# Reading an antibody interface on an aminopeptidase P family domain

The starting design is an antibody Fv, with paired heavy-chain and light-chain variable domains, modelled against an aminopeptidase P family N-terminal domain-containing protein from Mammaliicoccus. All structures and binding outcomes here are computed, not measured. Numbering runs sequentially along each chain.

Target: MILLNNRLKSVLCSNSLDYLLVTDFLNMYYLTGYQGRLGFCLISRLGKVYLCVPKHLKTQALRSDLNNYEYEVITYSTTAALFNDTNIISKGSILGFENNLPFYLFNLLKNISHIQLKNVSALMKGLRSIKSNDVIQ

Starting design: VH: QVQLVQSGAEVKKPGSSVKVSCKASGGSLGNYVLSWVRQAPGQGLEWMGSIDPFFGIANYAQKFQGRVTITADESTSTAYMELSSLRSEDTAVYYCARTKHYALAHWGQGTLVTVSS VL: DIQMTQSPSSVSASVGDRVTITCRASQGIVDSLNWYQQKPGKAPKLLIYAADALDSGVPSRFSGSGSGTDFTLTISSLQPEDFATYYCQQTLRGTTFGQGTKVEIK

Co-folded model of the target and the binder:
């Protein structure tokens, strides 16, 4: 098993991103093996993968055994609390997102001071191409 | 289970360097990030840095940037931590530990490094 | 630069006592907190990760709780093998350890 986190670091760097927000569940499965239908992944510029899920899905998130990426499970009561009450995303950051970003997350993130939001649908297409056989339904 | 076996205790003079090894028994380093943590006598735990053994890419705590070098040799399943410009306050037990989901799940036995001033 | 502060620094307790150790983060870390046990002369051992998840083989008398800035490790009925020093660790941004809490025989 080979950890691919440094590939993510390179991808974010090449696209001038500080963070990448992954909300497509096929891409979340590709990163972590998580099969739940709630939550998202956040990827930092250093290649750290956060698997963020509602508290009731914590055990499912912790039991994933697809080990291509090292990741940390983060649980939240609300997404607003996660983004507003922590330093998980640094102020002044460039945050990439996918086309399927839920409207409530877009509004929440848009209201965080000094964050630039960037649509990165081409980047996510490239990520899926690397592991297309592993993410086909 | 992975066992991490570290090299033996060392006594060093100030200004010299030490290189501590950490060998993964019965397996490979390449599947997990490996961290180095030290503990001075009577003190708490202090994270020094980590390495992704497959890519050979290390990250260091700011305090140790420029003095510590962390490497890995996958052919021998061994990681190394080298600390240069030793001072008396570097006297400590040095641990390697293997991460799983950013928790330090498996620890080596520790290596005492004594720096005589 | 997330600082982790444990309390108390030490606690004297008898076998069978309920022991509670707290850990406070200088800023919110959600549940990115681990607990370790260390006996004299031994390497630390992971007890709890993700604030409240027990590592494999850890006795059920150990429990973790908390989110945000305030976290608790509880030993429901102290056993002789539980006399040790306990450390918390945050992993949300970088990593830092608390200074430790020593649990001693009363």

The first two heavy-chain binding loops, CDR-H1 and CDR-H2, rest on the target's N-terminal residues, while CDR-H3 lies along target Glu70 to Glu72. The light chain covers target Lys58 and Leu62 in a helix, the strand from Glu72 to Thr75, and the loop around Asn87. Each round alters the working design, the best so far, and is compared with it.

## Round 1: heavy-chain Lys100 to Arg

Does heavy-chain Lys100 to Arg give a better, worse or equivalent predicted binder? An equivalent one.

This CDR-H3 lysine only grazes target Glu70. Arginine keeps the positive charge and also brushes target Asn67, but forms no firm contact, which probably explains the tie. The working design keeps lysine.

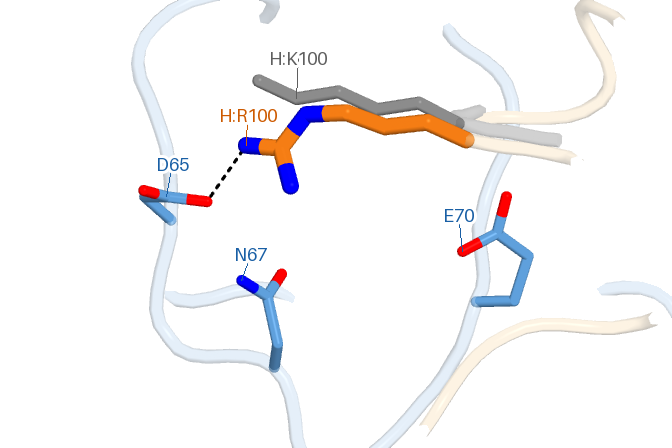
Heavy-chain Lys100 to Arg near target Asp65, Asn67 and Glu70, with the old side chain gray, the new one orange and target residues blue. In every panel, a dashed line is a polar contact in that particular model; only those that persist from model to model count as bonds in the text.

## Round 2: heavy-chain Tyr102 to Leu

After heavy-chain Tyr102 to Leu, does the modelled antibody attach better? No, it attaches far less well.

In CDR-H3, the tyrosine lies against target Lys48, Glu70, Tyr71 and Glu72, and its backbone hydrogen-bonds to Glu70. The leucine variant cannot be placed reliably on the target. A shorter, branched side chain may be a poor substitute for a flat ring with a polar tip among these charged residues. Tyrosine stays.

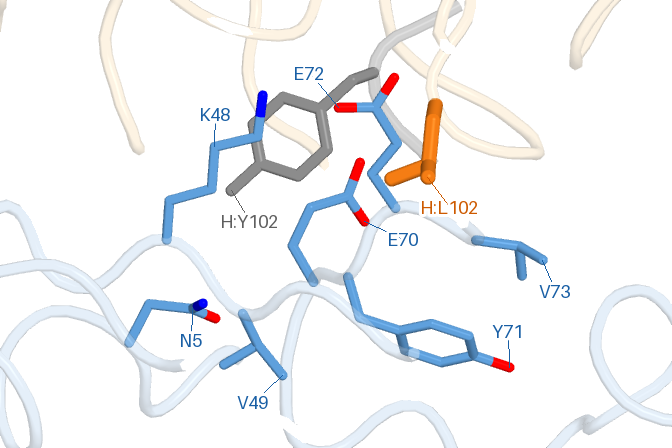
Heavy-chain Tyr102 to Leu, overlaid on the earlier pose, with target Lys48, Glu70, Tyr71 and Glu72.

## Round 3: light-chain Asp52 to Tyr

What verdict does light-chain Asp52 to Tyr earn? Unfavourable; predicted binding drops sharply.

This CDR-L2 aspartate forms a salt bridge with target Lys58. Tyrosine is bulky and uncharged, and the variant has no trustworthy bound pose. Losing the charge pair is a likely cause, though crowding could contribute. The change is dropped.

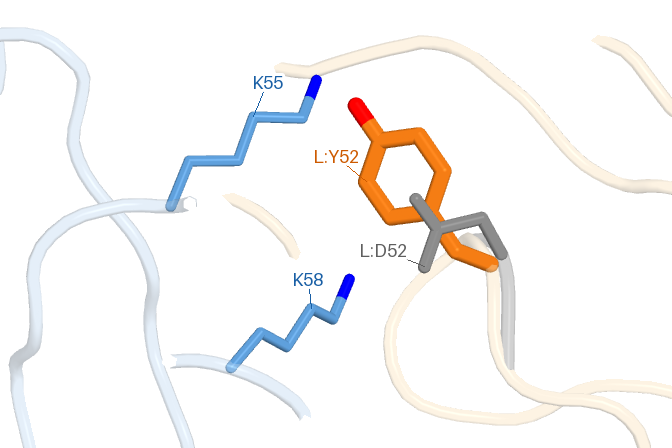
Light-chain Asp52 to Tyr, overlaid on the earlier pose, with target Lys55 and Lys58.

## Round 4: heavy-chain Val33 to Thr

Is the heavy-chain Val33 to Thr variant predicted to bind more strongly? Yes, it appears to.

Valine in CDR-H1 makes only faint contact with target Leu3. Threonine has nearly the same shape but replaces a methyl with a hydroxyl, and it hydrogen-bonds to target Glu70. The gain plausibly comes from giving that carboxylate another partner without adding bulk. Threonine joins the working design.

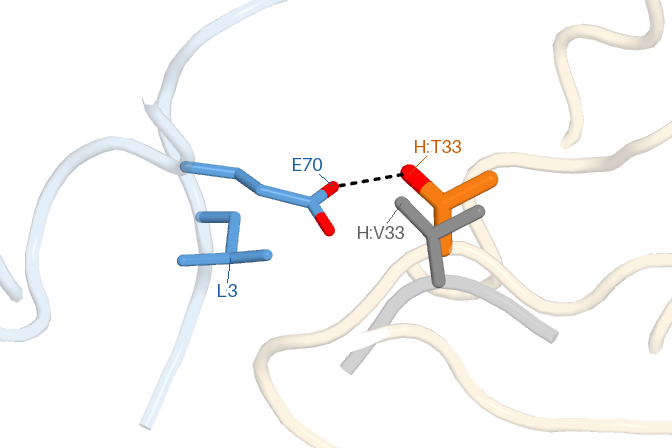
Heavy-chain Val33 to Thr with target Leu3 and Glu70.

## Round 5: heavy-chain Tyr102 to Trp

Would heavy-chain Tyr102 to Trp hurt the modelled grip on the target? Yes, it would weaken it greatly.

Tryptophan lies against the same target residues as tyrosine (Lys48, Glu70, Tyr71 and Glu72) and keeps the backbone hydrogen bond to Glu70, so the contacts do not explain the loss. Since leucine also fares badly, the site may need tyrosine's particular size or its hydroxyl. The working design keeps tyrosine.

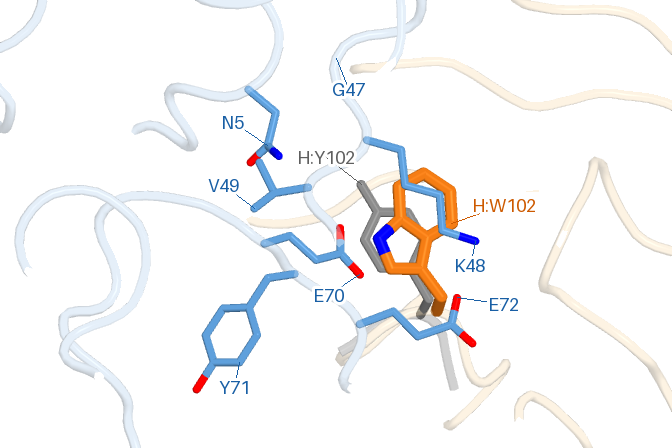
Heavy-chain Tyr102 to Trp with target Lys48, Glu70, Tyr71 and Glu72.

## Round 6: heavy-chain Asp52 to Leu and Tyr102 to His, light-chain Thr91 to Tyr

Should we expect heavy-chain Asp52 to Leu and Tyr102 to His, with light-chain Thr91 to Tyr, to boost binding? No, expect a steep decline.

Beforehand, heavy-chain Asp52 hydrogen-bonds to target Asn6, and heavy-chain Tyr102 sits beside target Lys48 and Glu72. Light-chain Thr91, in CDR-L3, hydrogen-bonds to that same Glu72 and, through its backbone, to Lys48. No dependable pose emerges for the variant. Histidine is suspect given the other results at heavy-chain position 102, but the three effects cannot be separated. None of the changes is kept.

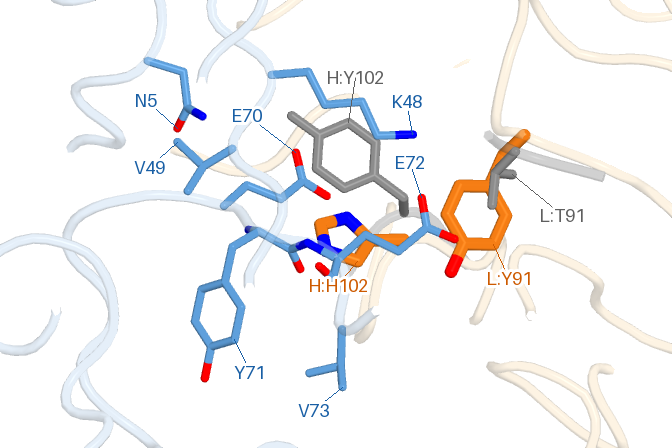
Heavy-chain Tyr102 to His and light-chain Thr91 to Tyr, overlaid on the earlier pose, with target Lys48, Glu70 and Glu72.

## Round 7: heavy-chain His101 to Phe

Is the predicted binder better, worse or equivalent with heavy-chain His101 to Phe? Equivalent.

The CDR-H3 histidine rests on target Tyr71 and hydrogen-bonds to its backbone. Phenylalanine cannot make that bond, but it packs against target Leu62 and Val73 as well as Tyr71. Elsewhere, light-chain Arg93 loses its hydrogen bond to target Tyr19. Added hydrophobic contact seems to offset the polar losses. Histidine remains.

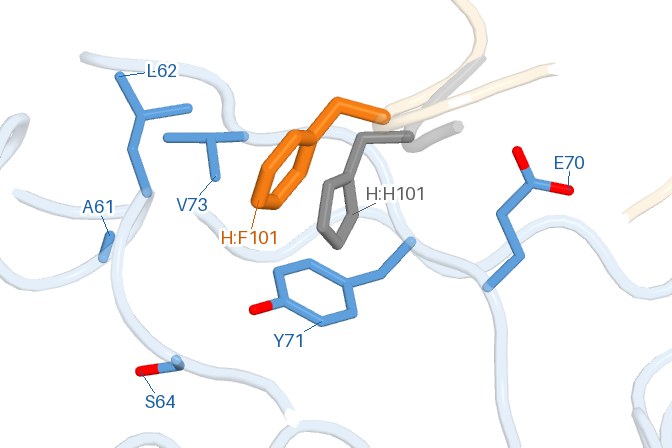
Heavy-chain His101 to Phe with target Leu62, Tyr71 and Val73.

## Round 8: heavy-chain Phe55 to Gly and Ile57 to Glu, light-chain Tyr49 to His

With heavy-chain Phe55 to Gly and Ile57 to Glu, plus light-chain Tyr49 to His, is attachment predicted to improve? No, the variant attaches less well.

Both heavy-chain residues, in CDR-H2, initially lean on target Asn6. Glycine hardly reaches it, while glutamate forms a salt bridge with target Lys9. In the light-chain framework, histidine gives up most of tyrosine's contact with target Leu62. Heavy-chain Asp52 and light-chain Arg93 also lose their bonds to target Asn6 and Tyr19, respectively. The new charge pair apparently cannot repay these losses, though no single change can be blamed. All three are discarded.

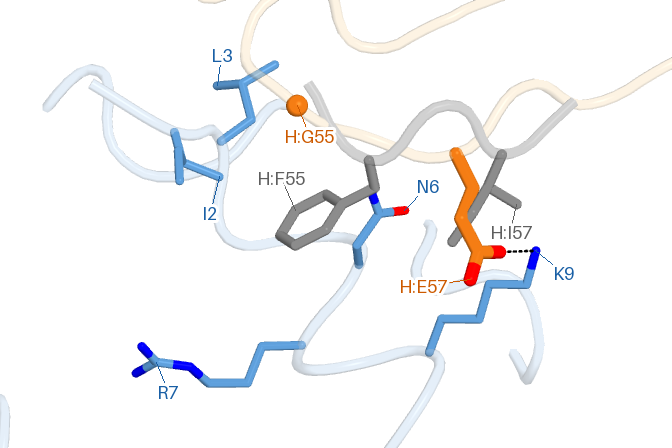
Heavy-chain Phe55 to Gly and Ile57 to Glu with target Asn6, Arg7 and Lys9.

## Round 9: light-chain Ala53 to Val

How should light-chain Ala53 to Val be judged? Favourably; computed binding goes up.

Alanine in CDR-L2 scarcely meets target Leu62. Valine's two extra methyl groups reach this helix residue and pack against it, as light-chain Tyr49 already does. Covering more of the hydrophobic leucine is the likely benefit. Valine is carried forward.

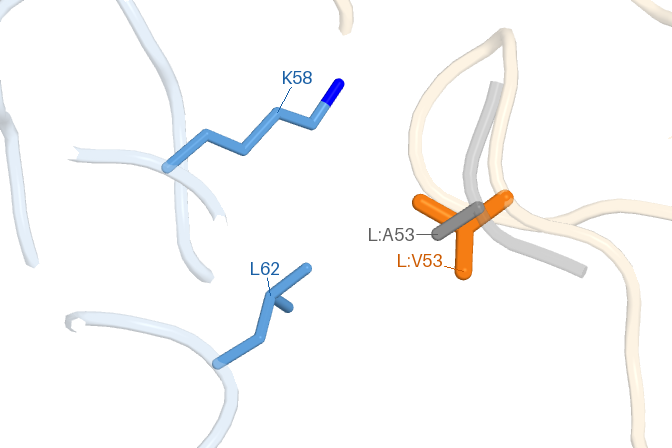
Light-chain Ala53 to Val with target Lys58 and Leu62.

## Round 10: heavy-chain Ile57 to Phe, light-chain Thr91 to Val and Leu92 to Met

Is a variant combining heavy-chain Ile57 to Phe with light-chain Thr91 to Val and Leu92 to Met predicted to bind more strongly? No, it appears to bind much more weakly.

In the working design, heavy-chain Ile57 contacts target Asn6, light-chain Thr91 hydrogen-bonds to target Glu72, and light-chain Leu92 nestles against target Tyr50, Thr86 and Ile88. The variant's placement is uncertain. Valine lacks the hydroxyl to bond with Glu72, but the bulkier phenylalanine or more flexible methionine could also be responsible. The working design is unchanged.

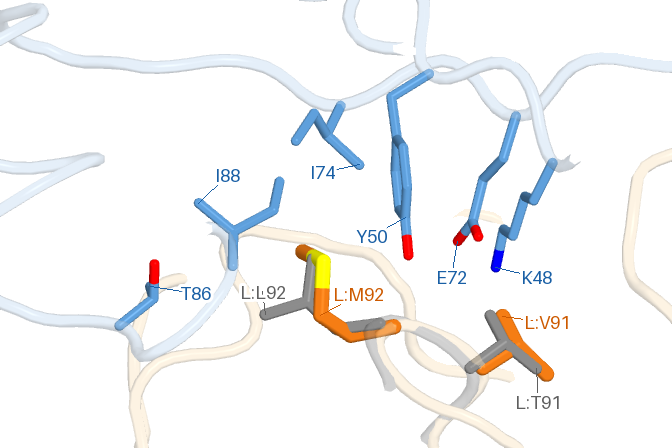
Light-chain Thr91 to Val and Leu92 to Met, overlaid on the earlier pose, with target Tyr50, Glu72, Thr86 and Ile88.

## Round 11: light-chain Asp31 to Thr

Would light-chain Asp31 to Thr loosen the predicted hold on the target? Yes, it would weaken binding.

This CDR-L1 aspartate forms a salt bridge with target Lys58, packs against target Thr75, and hydrogen-bonds to both the side chain and backbone of Thr75. Threonine retains only the bond to the backbone. Nearby light-chain contacts shift too, with some gained and some lost. Giving up the charge pair and the close fit to Thr75 together probably accounts for the decline. The change is not kept.

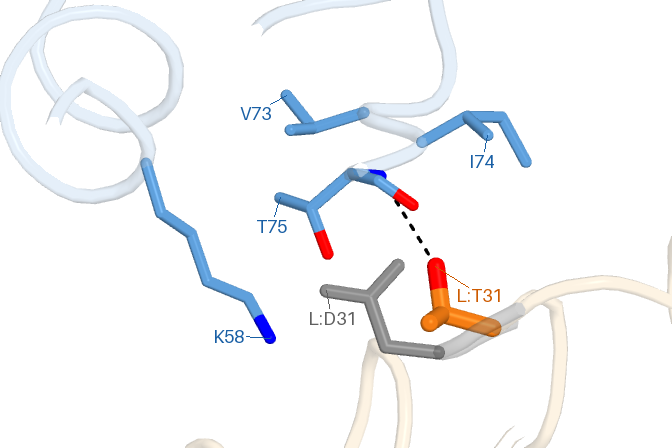
Light-chain Asp31 to Thr with target Lys58, Ile74 and Thr75.

## Round 12: light-chain Leu92 to Asp

Is a boost in binding expected from light-chain Leu92 to Asp? No, a large decline is.

The CDR-L3 leucine sits among target Tyr50, Thr86 and Ile88, with its backbone hydrogen-bonded to Tyr50. With aspartate, the model settles on no convincing complex. Burying a charge in this largely nonpolar patch would likely be costly. Leucine stays.

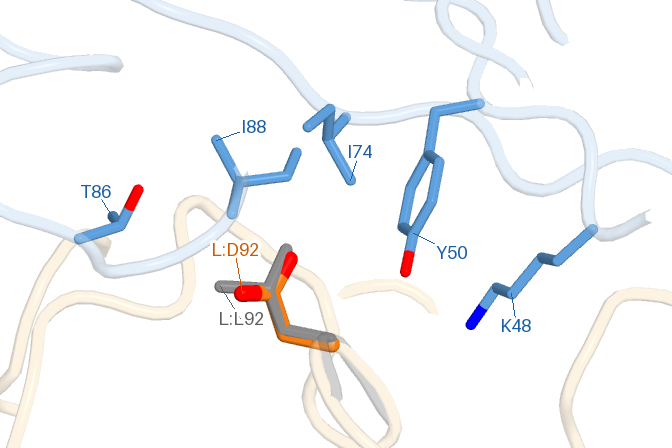
Light-chain Leu92 to Asp, overlaid on the earlier pose, with target Tyr50, Ile74, Thr86 and Ile88.

## Round 13: heavy-chain Lys100 to Arg, light-chain Asp31 to Asn and Arg93 to Ile

Does heavy-chain Lys100 to Arg, together with light-chain Asp31 to Asn and Arg93 to Ile, make the predicted binder better, worse or equivalent? Better.

Heavy-chain Arg100 only skims target Glu70, as lysine does. Light-chain Asn31 loses the salt bridge to target Lys58 and one hydrogen bond to target Thr75. It keeps the bond to the Thr75 backbone and, unlike threonine, still packs against that residue. In CDR-L3, light-chain Ile93 trades arginine's hydrogen bonds to target Tyr19, Asn87 and Ser90 for packing on Ile88 as well as Asn87.

The heavy chain also resettles. It loses contacts with target Met1, Leu3 and Asn6, while heavy-chain Phe54 engages target Asn5 and heavy-chain Thr33 adds a backbone bond to target Glu70. The arginine change alone is neutral in round 1, which hints that the light-chain changes matter, but neither is tested by itself. All three enter the working design.

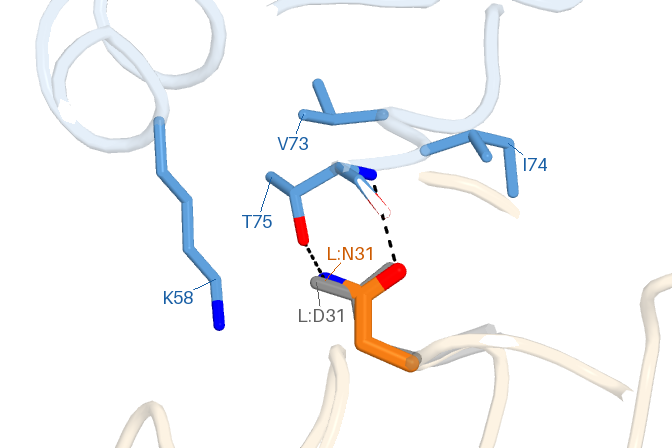
Light-chain Asp31 to Asn with target Lys58, Ile74 and Thr75.

## Round 14: heavy-chain Ile57 to Leu

Does the modelled antibody attach better after heavy-chain Ile57 to Leu? No, about as before.

Isoleucine now rests against target Lys9, whereas leucine leans on target Leu46. The two side chains are similarly sized and hydrophobic, and one contact seems to substitute for the other. Isoleucine is retained.

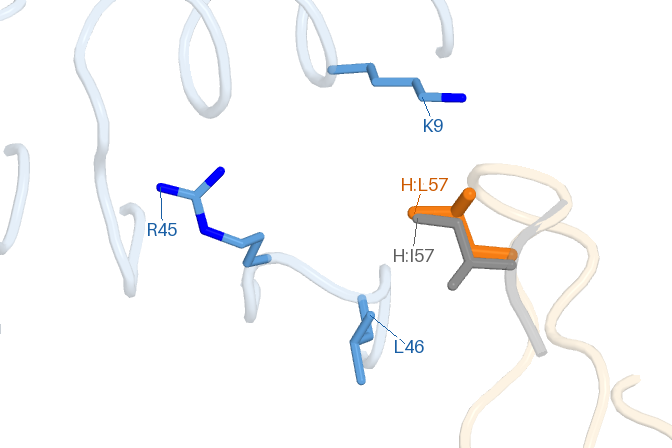
Heavy-chain Ile57 to Leu with target Lys9, Arg45 and Leu46.

## The final design

The best design overall comes from round 13. It carries heavy-chain Val33 to Thr and Lys100 to Arg, and light-chain Asp31 to Asn, Ala53 to Val and Arg93 to Ile. It is predicted to bind far better than the starting design, with a confidently modelled interface.

Final design: VH: QVQLVQSGAEVKKPGSSVKVSCKASGGSLGNYTLSWVRQAPGQGLEWMGSIDPFFGIANYAQKFQGRVTITADESTSTAYMELSSLRSEDTAVYYCARTRHYALAHWGQGTLVTVSS VL: DIQMTQSPSSVSASVGDRVTITCRASQGIVNSLNWYQQKPGKAPKLLIYAADVLDSGVPSRFSGSGSGTDFTLTISSLQPEDFATYYCQQTLIGTTFGQGTKVEIK

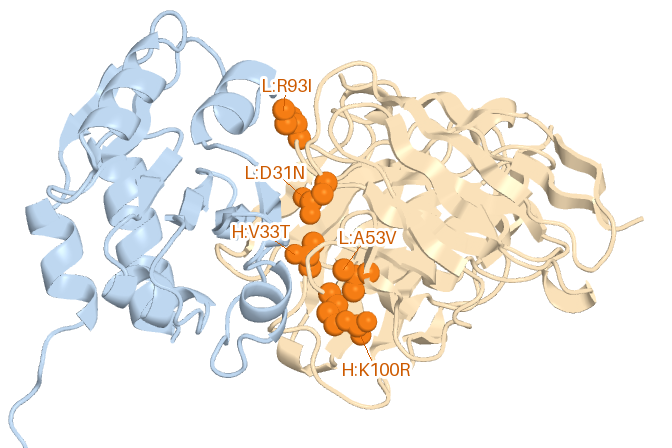
The whole final complex, with the target pale blue, the antibody pale orange and side chains that differ from the start as orange spheres.

## What this target wants from a binder

The predictions favour a polar centre built around target Glu70 and Glu72. Heavy-chain Thr33 and Thr99 offer small hydroxyl side chains to Glu70, light-chain Ser32 and Thr91 do the same for Glu72, and heavy-chain Tyr102 lies against both. Target Lys58 pairs with acidic light-chain Asp52. Its second salt bridge appears dispensable, at least when light-chain Asn31 holds target Thr75 alongside the other round 13 changes.

Around that centre, the models favour hydrophobic packing. Valine improves on alanine at light-chain position 53 beside target Leu62, and light-chain Leu92 and Ile93 cover target Ile88. Heavy-chain Phe54 and Phe55 end up spread over target Leu8, Leu12, Leu31, Leu46 and Val49, although neither is tested alone. There is latitude in the heavy chain for Lys or Arg at 100, His or Phe at 101, and Ile or Leu at 57.

The predictions argue against replacing heavy-chain Tyr102, even with another aromatic, and against tyrosine at light-chain 52, threonine at light-chain 31 or a negative charge at light-chain 92. Replacing light-chain Thr91 or removing the heavy-chain Phe55 ring also looks risky, though that evidence comes only from combined changes.